A tyrosine at the end of a tyrosine-histidine-tyrosine loop stood out at the binding site on this target, a DUF551 domain-containing protein from Bacteroidales. The binder was a minibinder of 77 residues. All structures and outcomes here reflect how a structure prediction model saw the interface, and none was measured in a lab.

Target sequence: MNNAKIYIESNSVKLSEHSGDYEAVSKYHALKALEMQEQNYAWHDLTVNPDDLPEHREIVIVKMKFDMYHYAIGTYSQIDGKWYLREDDEFYQTDKEVTKWQKIND

Starting binder: STMTADRFEENGNSVVRVTYSKGGKQLIVIASYDKDGKAKASIEDEESEENAEKLGLSDEEKDRVFSMAKDLIKALQ

Folding the sequences together gives this model.
């Protein structure tokens, strides 16, 4: 279940009418949920905003400069400021320039 | 082209779904653990299999999507 759906459900109210019950969400909350959904699938482009980094050791999908056809699994260390790529079931520091990353949606 | 991933549980089992989009079509690969504890990946359904053919994906491209799904379920464990 994605966070936008949880947000909608958490901010919905039940309304009772003569012919039955239904649930509603405010326009404000509906627009917020749409923004959350767009963020869930957004690629973070570090060539545009180099400070837009994932949380410490968060597992993400990455792309590297000069490797337009390859996606990798990686983490960023907020401690040493370096990227690590997953190979052979382990994460290794890379000298490749990570240019984009994307969250894995829960 | 782009690649996205979702993690969820199905009947208490960890599942990863990787979606590879190219030319308006999607290849979707599902990874999970089998009864022996090995990570396995398969194309989601017949439509996704047809899309892989219509996308003209090389064996290398397909292998990368499968590998991504299997590696990701292990990494998120």
């Amino acid at each position: 279940m994605n966070n936008a759906k949880i947000y909608i459900e958490s901010n919905s109210v039940k309304l009772s009418e003569h012919s039955g019950d239904y649930e509603a969400v405010s326009k404000y909350h509906a627009l917020k949920a749409l923004e959350m959904q767009e963020q869930n699938y957004a690629w973070h482009d570090l060539t545009v905003n180099p400070d837009d980094l994932p949380e410490h050791r968060e597992i993400v999908i990455v792309k590297m400069k000069f490797d337009m056809y390859h996606y990798a699994i990686g983490t960023y260390s907020q401690i040493d400021g370096k990227w690590y790529l997953r190979e052979d079931d382990e994460f290794y520091q890379t000298d490749k320039e990570v240019t984009k990353w994307q969250k894995i949606n829960d | 082209s782009t690649m996205t991933a979702d993690r969820f549980e199905e009947n208490g089992n960890s599942v990863v779904r990787v979606t590879y989009s190219k030319g308006g079509k999607q290849l979707i690969v599902i990874a999970s653990y089998d009864k022996d504890g090995k990570a396995k990946a398969s194309i989601e359904d017949e439509e996704s299999e047809e899309n892989a053919e219509k996308l003209g994906l090389s064996d290398e491209e397909k292998d990368r999507v499968f590998s991504m799904a299997k590696d990701l379920i292990k990494a998120l464990q």

The binder met the target mainly through its first strand and second helix. Each variant made swaps in the reference, the best binder so far, which was initially the starting design.

The first variant combined A5R, R7Y, R64F and A75V. On the strand, A5 had packed on target I104 and R7 had formed a salt bridge with target D106, while both made backbone hydrogen bonds to target N105. On the helix, R64 had hydrogen-bonded to target H70, and A75 had rested on target I59 and R86. Predicted affinity decreased sharply. The variant could not be placed reliably, so its contacts were unknown, though enlarging both alanines may have crowded the interface.

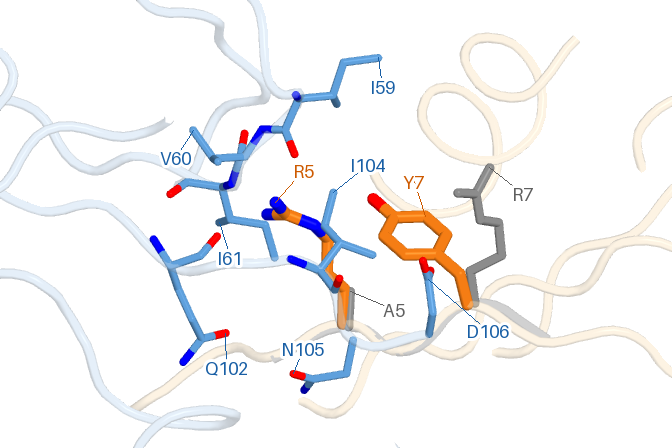
A5R and R7Y overlaid on the reference pose near target I104, N105 and D106, with old side chains gray, new ones orange and target residues blue. The close-ups each come from a single predicted structure, whose polar contacts are dashed; the text counts only contacts that most of the models share.

R7A came with Y20T, replacing the partner of target D106 and a second-strand tyrosine that only grazed target Y71. A large decrease in predicted affinity followed, with no dependable pose. Alanine cannot form a salt bridge, but losing the tyrosine could also have unsettled the binder's fold.

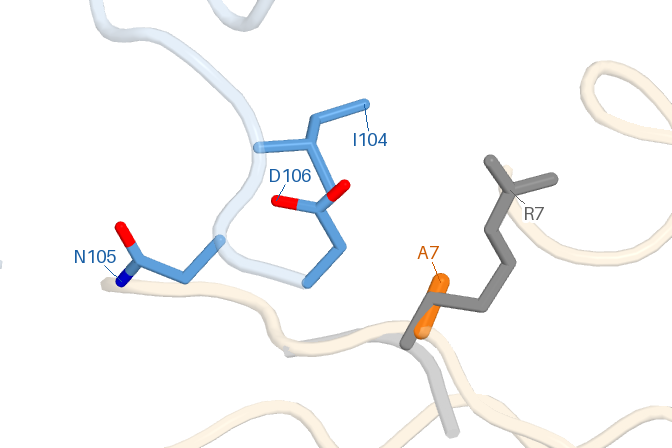
R7A beside target I104, N105 and D106.

A5M and D6E lengthened adjacent strand residues. A5 had lain against target I104, and D6 had hydrogen-bonded to target Y41 and N105. Predicted affinity decreased, and the binding mode became uncertain. Either longer side chain might have disturbed the backbone pairing with the target.

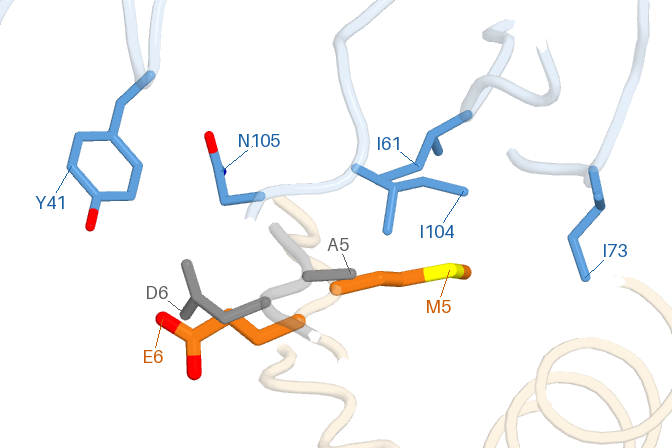
A5M and D6E with target Y41, I104 and N105.

The next variant carried A5E, R7E, R64Y and A75S, at positions that had touched target I104, D106, H70 and I59, respectively. It suffered a steep decrease in predicted affinity and had no trustworthy pose. Glutamate at position 7 could have repelled target D106, although the other swaps were also suspects.

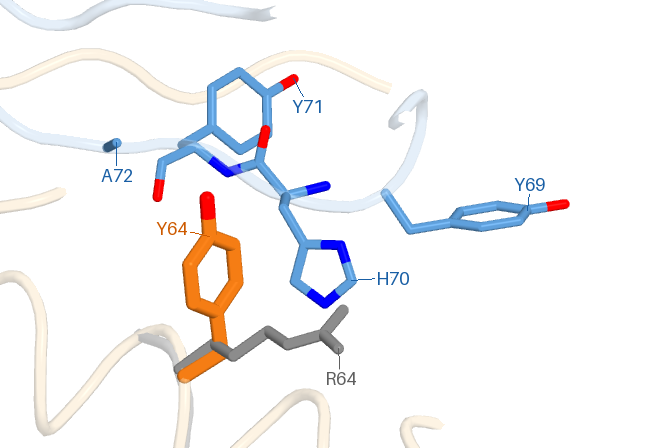
R64Y overlaid on the reference pose near target Y69, H70 and Y71.

M3L and M68S replaced methionines that both packed on target Y71, with M68 also reaching target A72 and I73. Predicted affinity decreased. No clear arrangement emerged, but small, polar serine would plausibly have left much of that nonpolar surface uncovered. Leucine's effect could not be separated out.

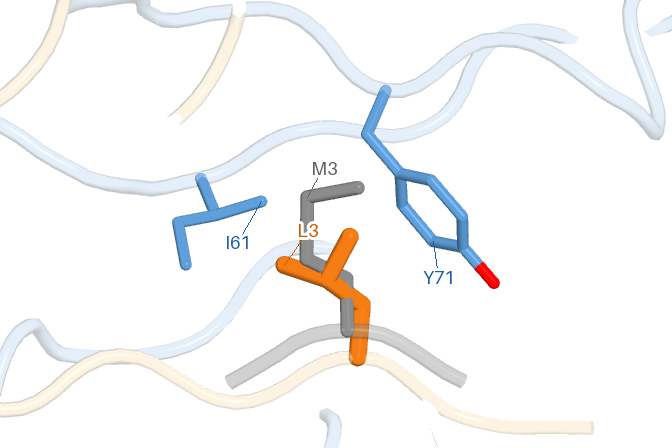
M3L near target I61 and Y71.

M3F, R7M, E60R and R64S were tested together. M3 had leaned on target Y71 and R7 had paired with target D106, while target H70 had been held by R64 and brushed by E60. The decrease in predicted affinity was large. With the pose unresolved, the loss of polar contacts from the arginines was only one possible cause.

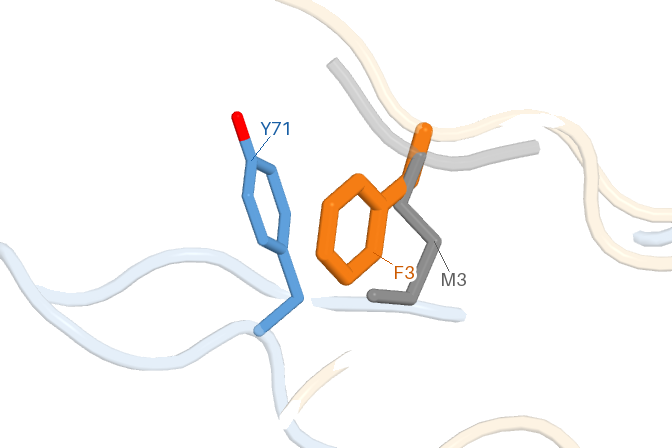
M3F beside target Y71.

A5V and R7Q altered the residues whose backbones bonded to target N105. Predicted affinity decreased heavily, and the binder found no convincing position. Branched valine may have fitted poorly against target I104, and neutral glutamine could not reproduce the attraction to target D106.

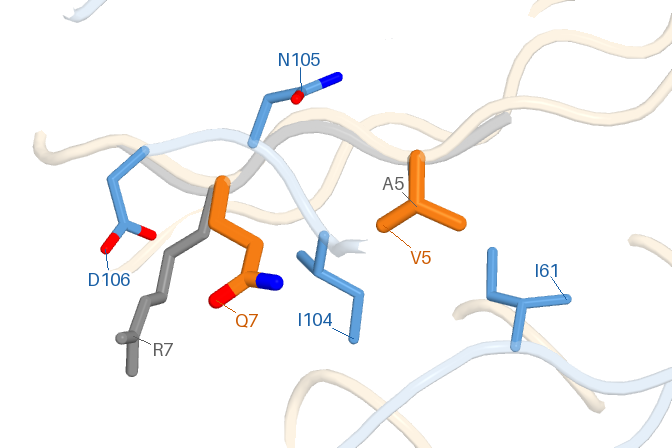
A5V and R7Q overlaid on the reference pose near target I104, N105 and D106.

A5E was then made alone, exchanging the methyl group on target I104 for an acidic side chain. This was enough for a large decrease in predicted affinity. Although no reliable pose remained, the likely problem was a larger, charged group in a tight, nonpolar spot. This swap could by itself have accounted for the earlier loss in the variant containing it.

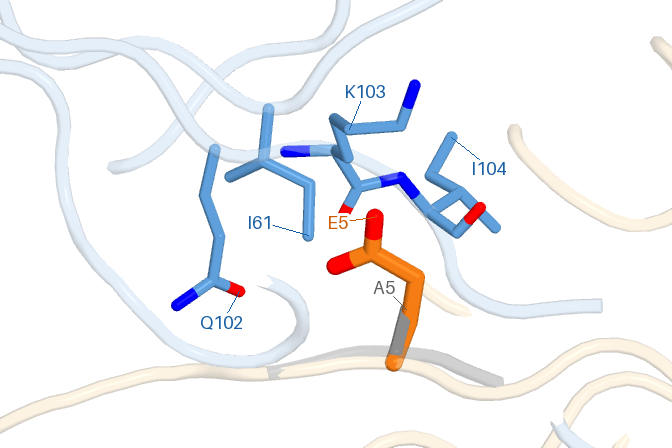
A5E overlaid on the reference pose among target I61, Q102, K103 and I104.

M3Y, R7M, M68Q and A75I spanned the site, replacing contacts with target Y71 (M3 and M68), D106 (R7), and I59 and R86 (A75). Predicted affinity decreased greatly, leaving the docking uncertain. Polarity at position 68, bulk at position 75 and the other swaps could each have contributed.

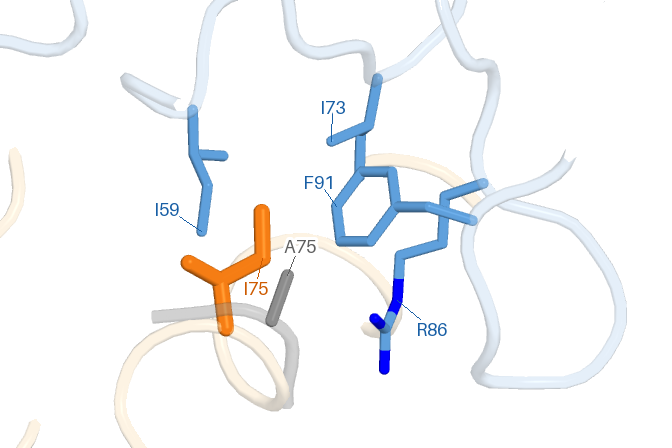
A75I overlaid on the reference pose among target I59, I73, R86 and F91.

A75D changed only the helix alanine that sat on target I59 and R86. The result was a sharp decrease in predicted affinity, with no settled pose. An acid might seem a good match for the target's arginine, but the cost of burying a charge against isoleucine probably outweighed any attraction.

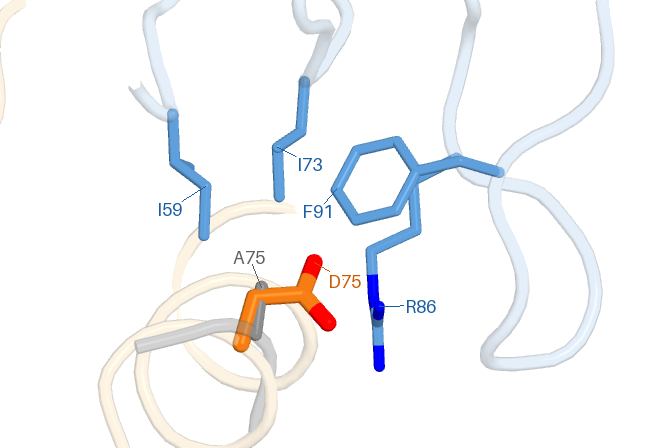
A75D overlaid on the reference pose among target I59, I73, R86 and F91.

D6E, on its own, added a methylene to the acid that hydrogen-bonded to target Y41 and N105. Predicted affinity was essentially unchanged, and the reference stayed. E6 kept the bond to Y41 but lost the side-chain bond to N105, which therefore seemed dispensable. This tolerance pointed to A5M as the likelier cause of the decrease when the two were combined.

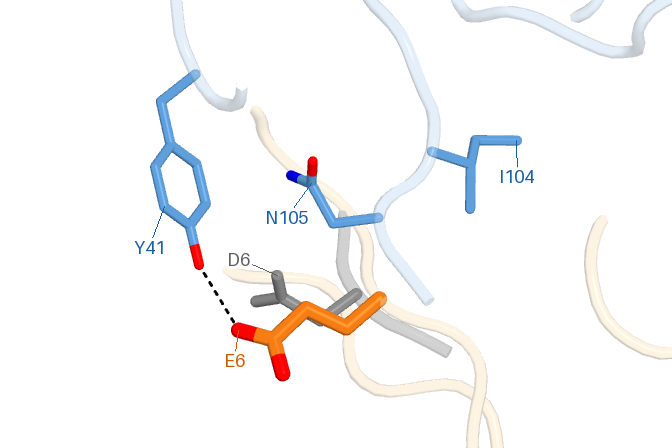
D6E with target Y41, I104 and N105.

R64L, M68T, L72F and L76Q reworked one face of the helix. R64 had contacted target H70, M68 had covered target Y71 through I73, L72 had packed on target I73 and I104, and L76 on target I59 and I104. Predicted affinity decreased steeply. No pose could be trusted, perhaps because the new shapes and polar groups no longer matched this isoleucine-rich surface.

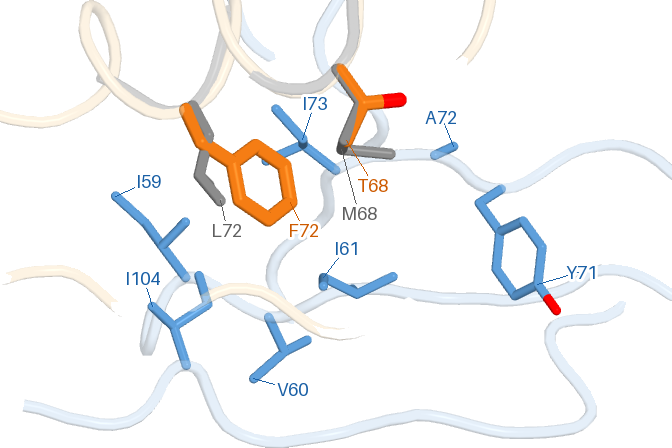
L72F and M68T overlaid on the reference pose near target Y71, A72, I73 and I104.

K74E reversed the charge of a helix lysine that had formed a salt bridge with target D89. A large decrease in predicted affinity resulted, along with an ill-defined pose. Binder D71 already lay near that target aspartate, so the swap probably turned a balancing attraction into further repulsion.

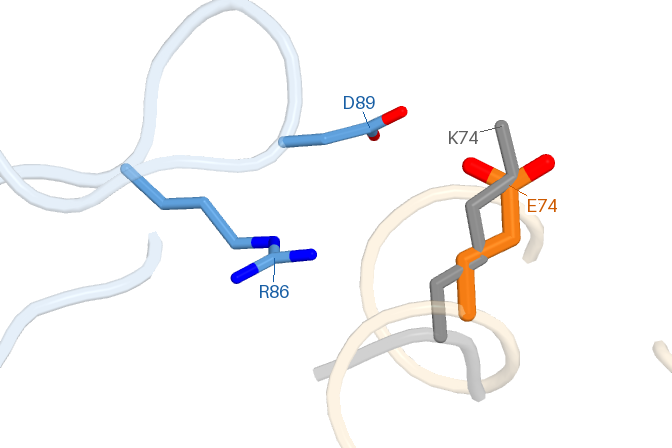
K74E overlaid on the reference pose near target R86 and D89.

R7Y and A75F put aromatic rings in place of the arginine that met target D106 and the alanine on target I59 and R86. Predicted affinity decreased by a wide margin, and no firm placement was found. The missing charge, an oversized ring at position 75, or both may have been responsible.

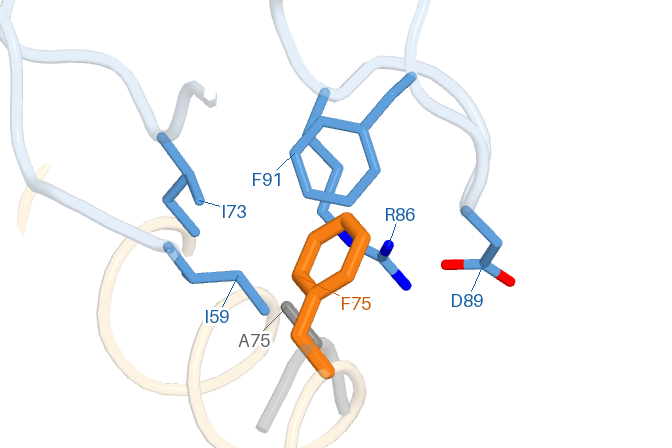
A75F overlaid on the reference pose among target I59, R86, D89 and F91.

T4R replaced a strand threonine that had packed on target Y41 and Q102. Predicted affinity increased, and this variant became the reference. R4 packed on Y41 but no longer on Q102, which instead gained a hydrogen bond with the backbone of binder M3. Arginine's long chain and flat, charged tip suit an aromatic neighbor, and the strand may also have settled more favorably.

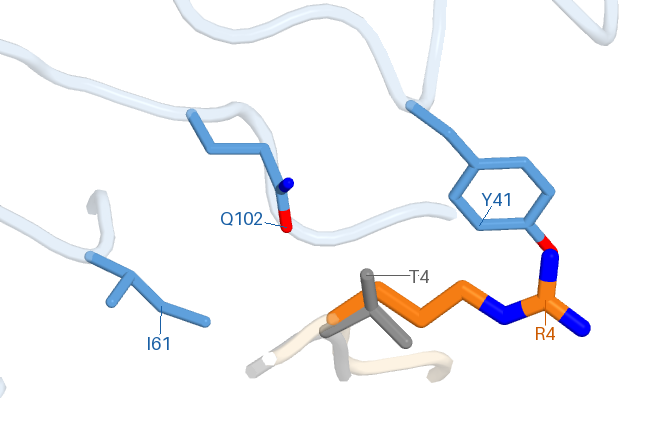
T4R with target Y41, I61 and Q102.

T2M, A5S, E60T and L76V were added to the reference containing R4. T2 had hydrogen-bonded to target W43, A5 had packed on target I104, and L76 on target I59 and I104, while E60 had no persistent contact. Predicted affinity decreased sharply, and the pose became unreliable. Possible causes included the lost hydroxyl at position 2, added polarity at position 5 and shorter reach at position 76.

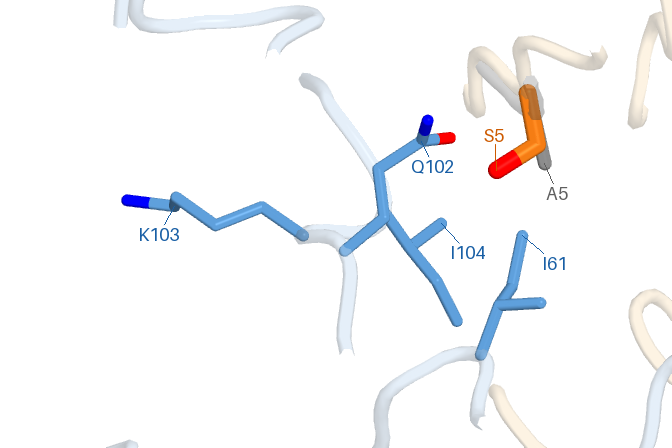
A5S among target I61, Q102, K103 and I104.

S1H, E9R, K62L and M68F were made on that same reference. S1 had only skimmed target Y71, E9 and K62 had no lasting contacts, and M68 had packed on target Y71, A72 and I73. An increase in predicted affinity made this the new reference. H1 packed on target Y69 and Y71 and hydrogen-bonded to Y71 through both backbone and side chain. F68 retained methionine's contacts and also reached target I61, while R9 and L62 stayed clear of the target. The new rings plausibly covered the aromatic loop and its nonpolar surroundings better, though neither was tested alone.

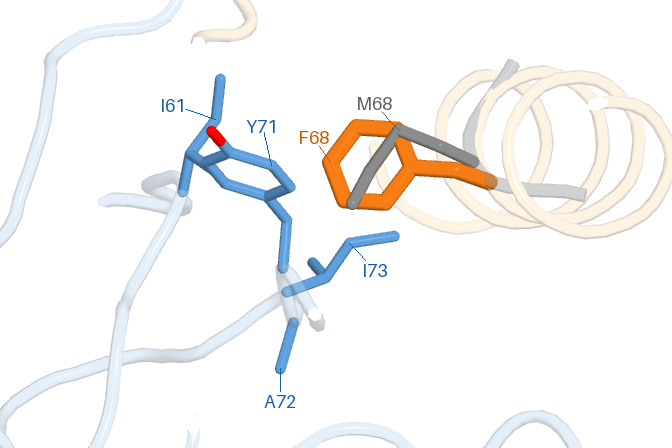
M68F against target I61, Y71, A72 and I73.

S21E and Y33L changed residues on the second and third strands, neither of which had consistently touched the target. Predicted affinity increased, and both swaps were kept in the reference. E21 and L33 made no steady contact either, so the interface offered no explanation for the gain.

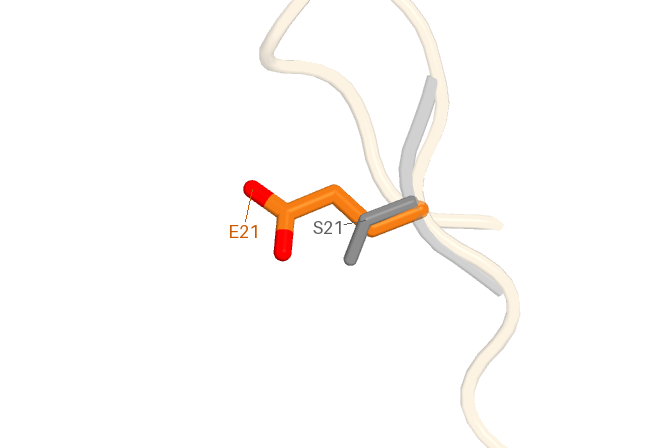
S21E, with no target residue close enough to be drawn.

That variant was the best overall, with a confidently modelled interface and a large increase in predicted affinity over the start. It carried S1H, T4R, E9R, S21E, Y33L, K62L and M68F.

Final binder: HTMRADRFRENGNSVVRVTYEKGGKQLIVIASLDKDGKAKASIEDEESEENAEKLGLSDEELDRVFSFAKDLIKALQ

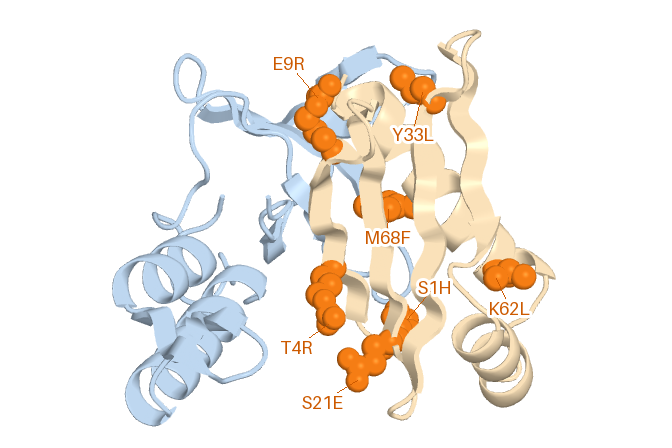
The final complex, with the target pale blue, the binder pale orange and side chains that differ from the start as orange spheres.

For this target, the predictions favored a binder strand paired with the backbone of target N105, with alanine at position 5 against target I104 and arginine at position 4 on target Y41. Position 6 accepted either acid. Every variant that replaced R7 lost predicted affinity, but it was never swapped alone, and in the final model it packed on target I104 and D106 without the salt bridge. Around target Y71, the favored combination was H1, M3 and a large nonpolar residue such as F68, with R64 resting on target H70.

Along the helix, the predictions favored keeping L72 and L76 on the target's isoleucines, a small A75 beside target R86, and a positive K74 facing target D89. The clearest things to avoid were acids at binder positions 5, 74 and 75. Extra bulk at positions 5 and 75 and polar residues at position 68 also looked unfavorable, though that evidence came only from combined swaps.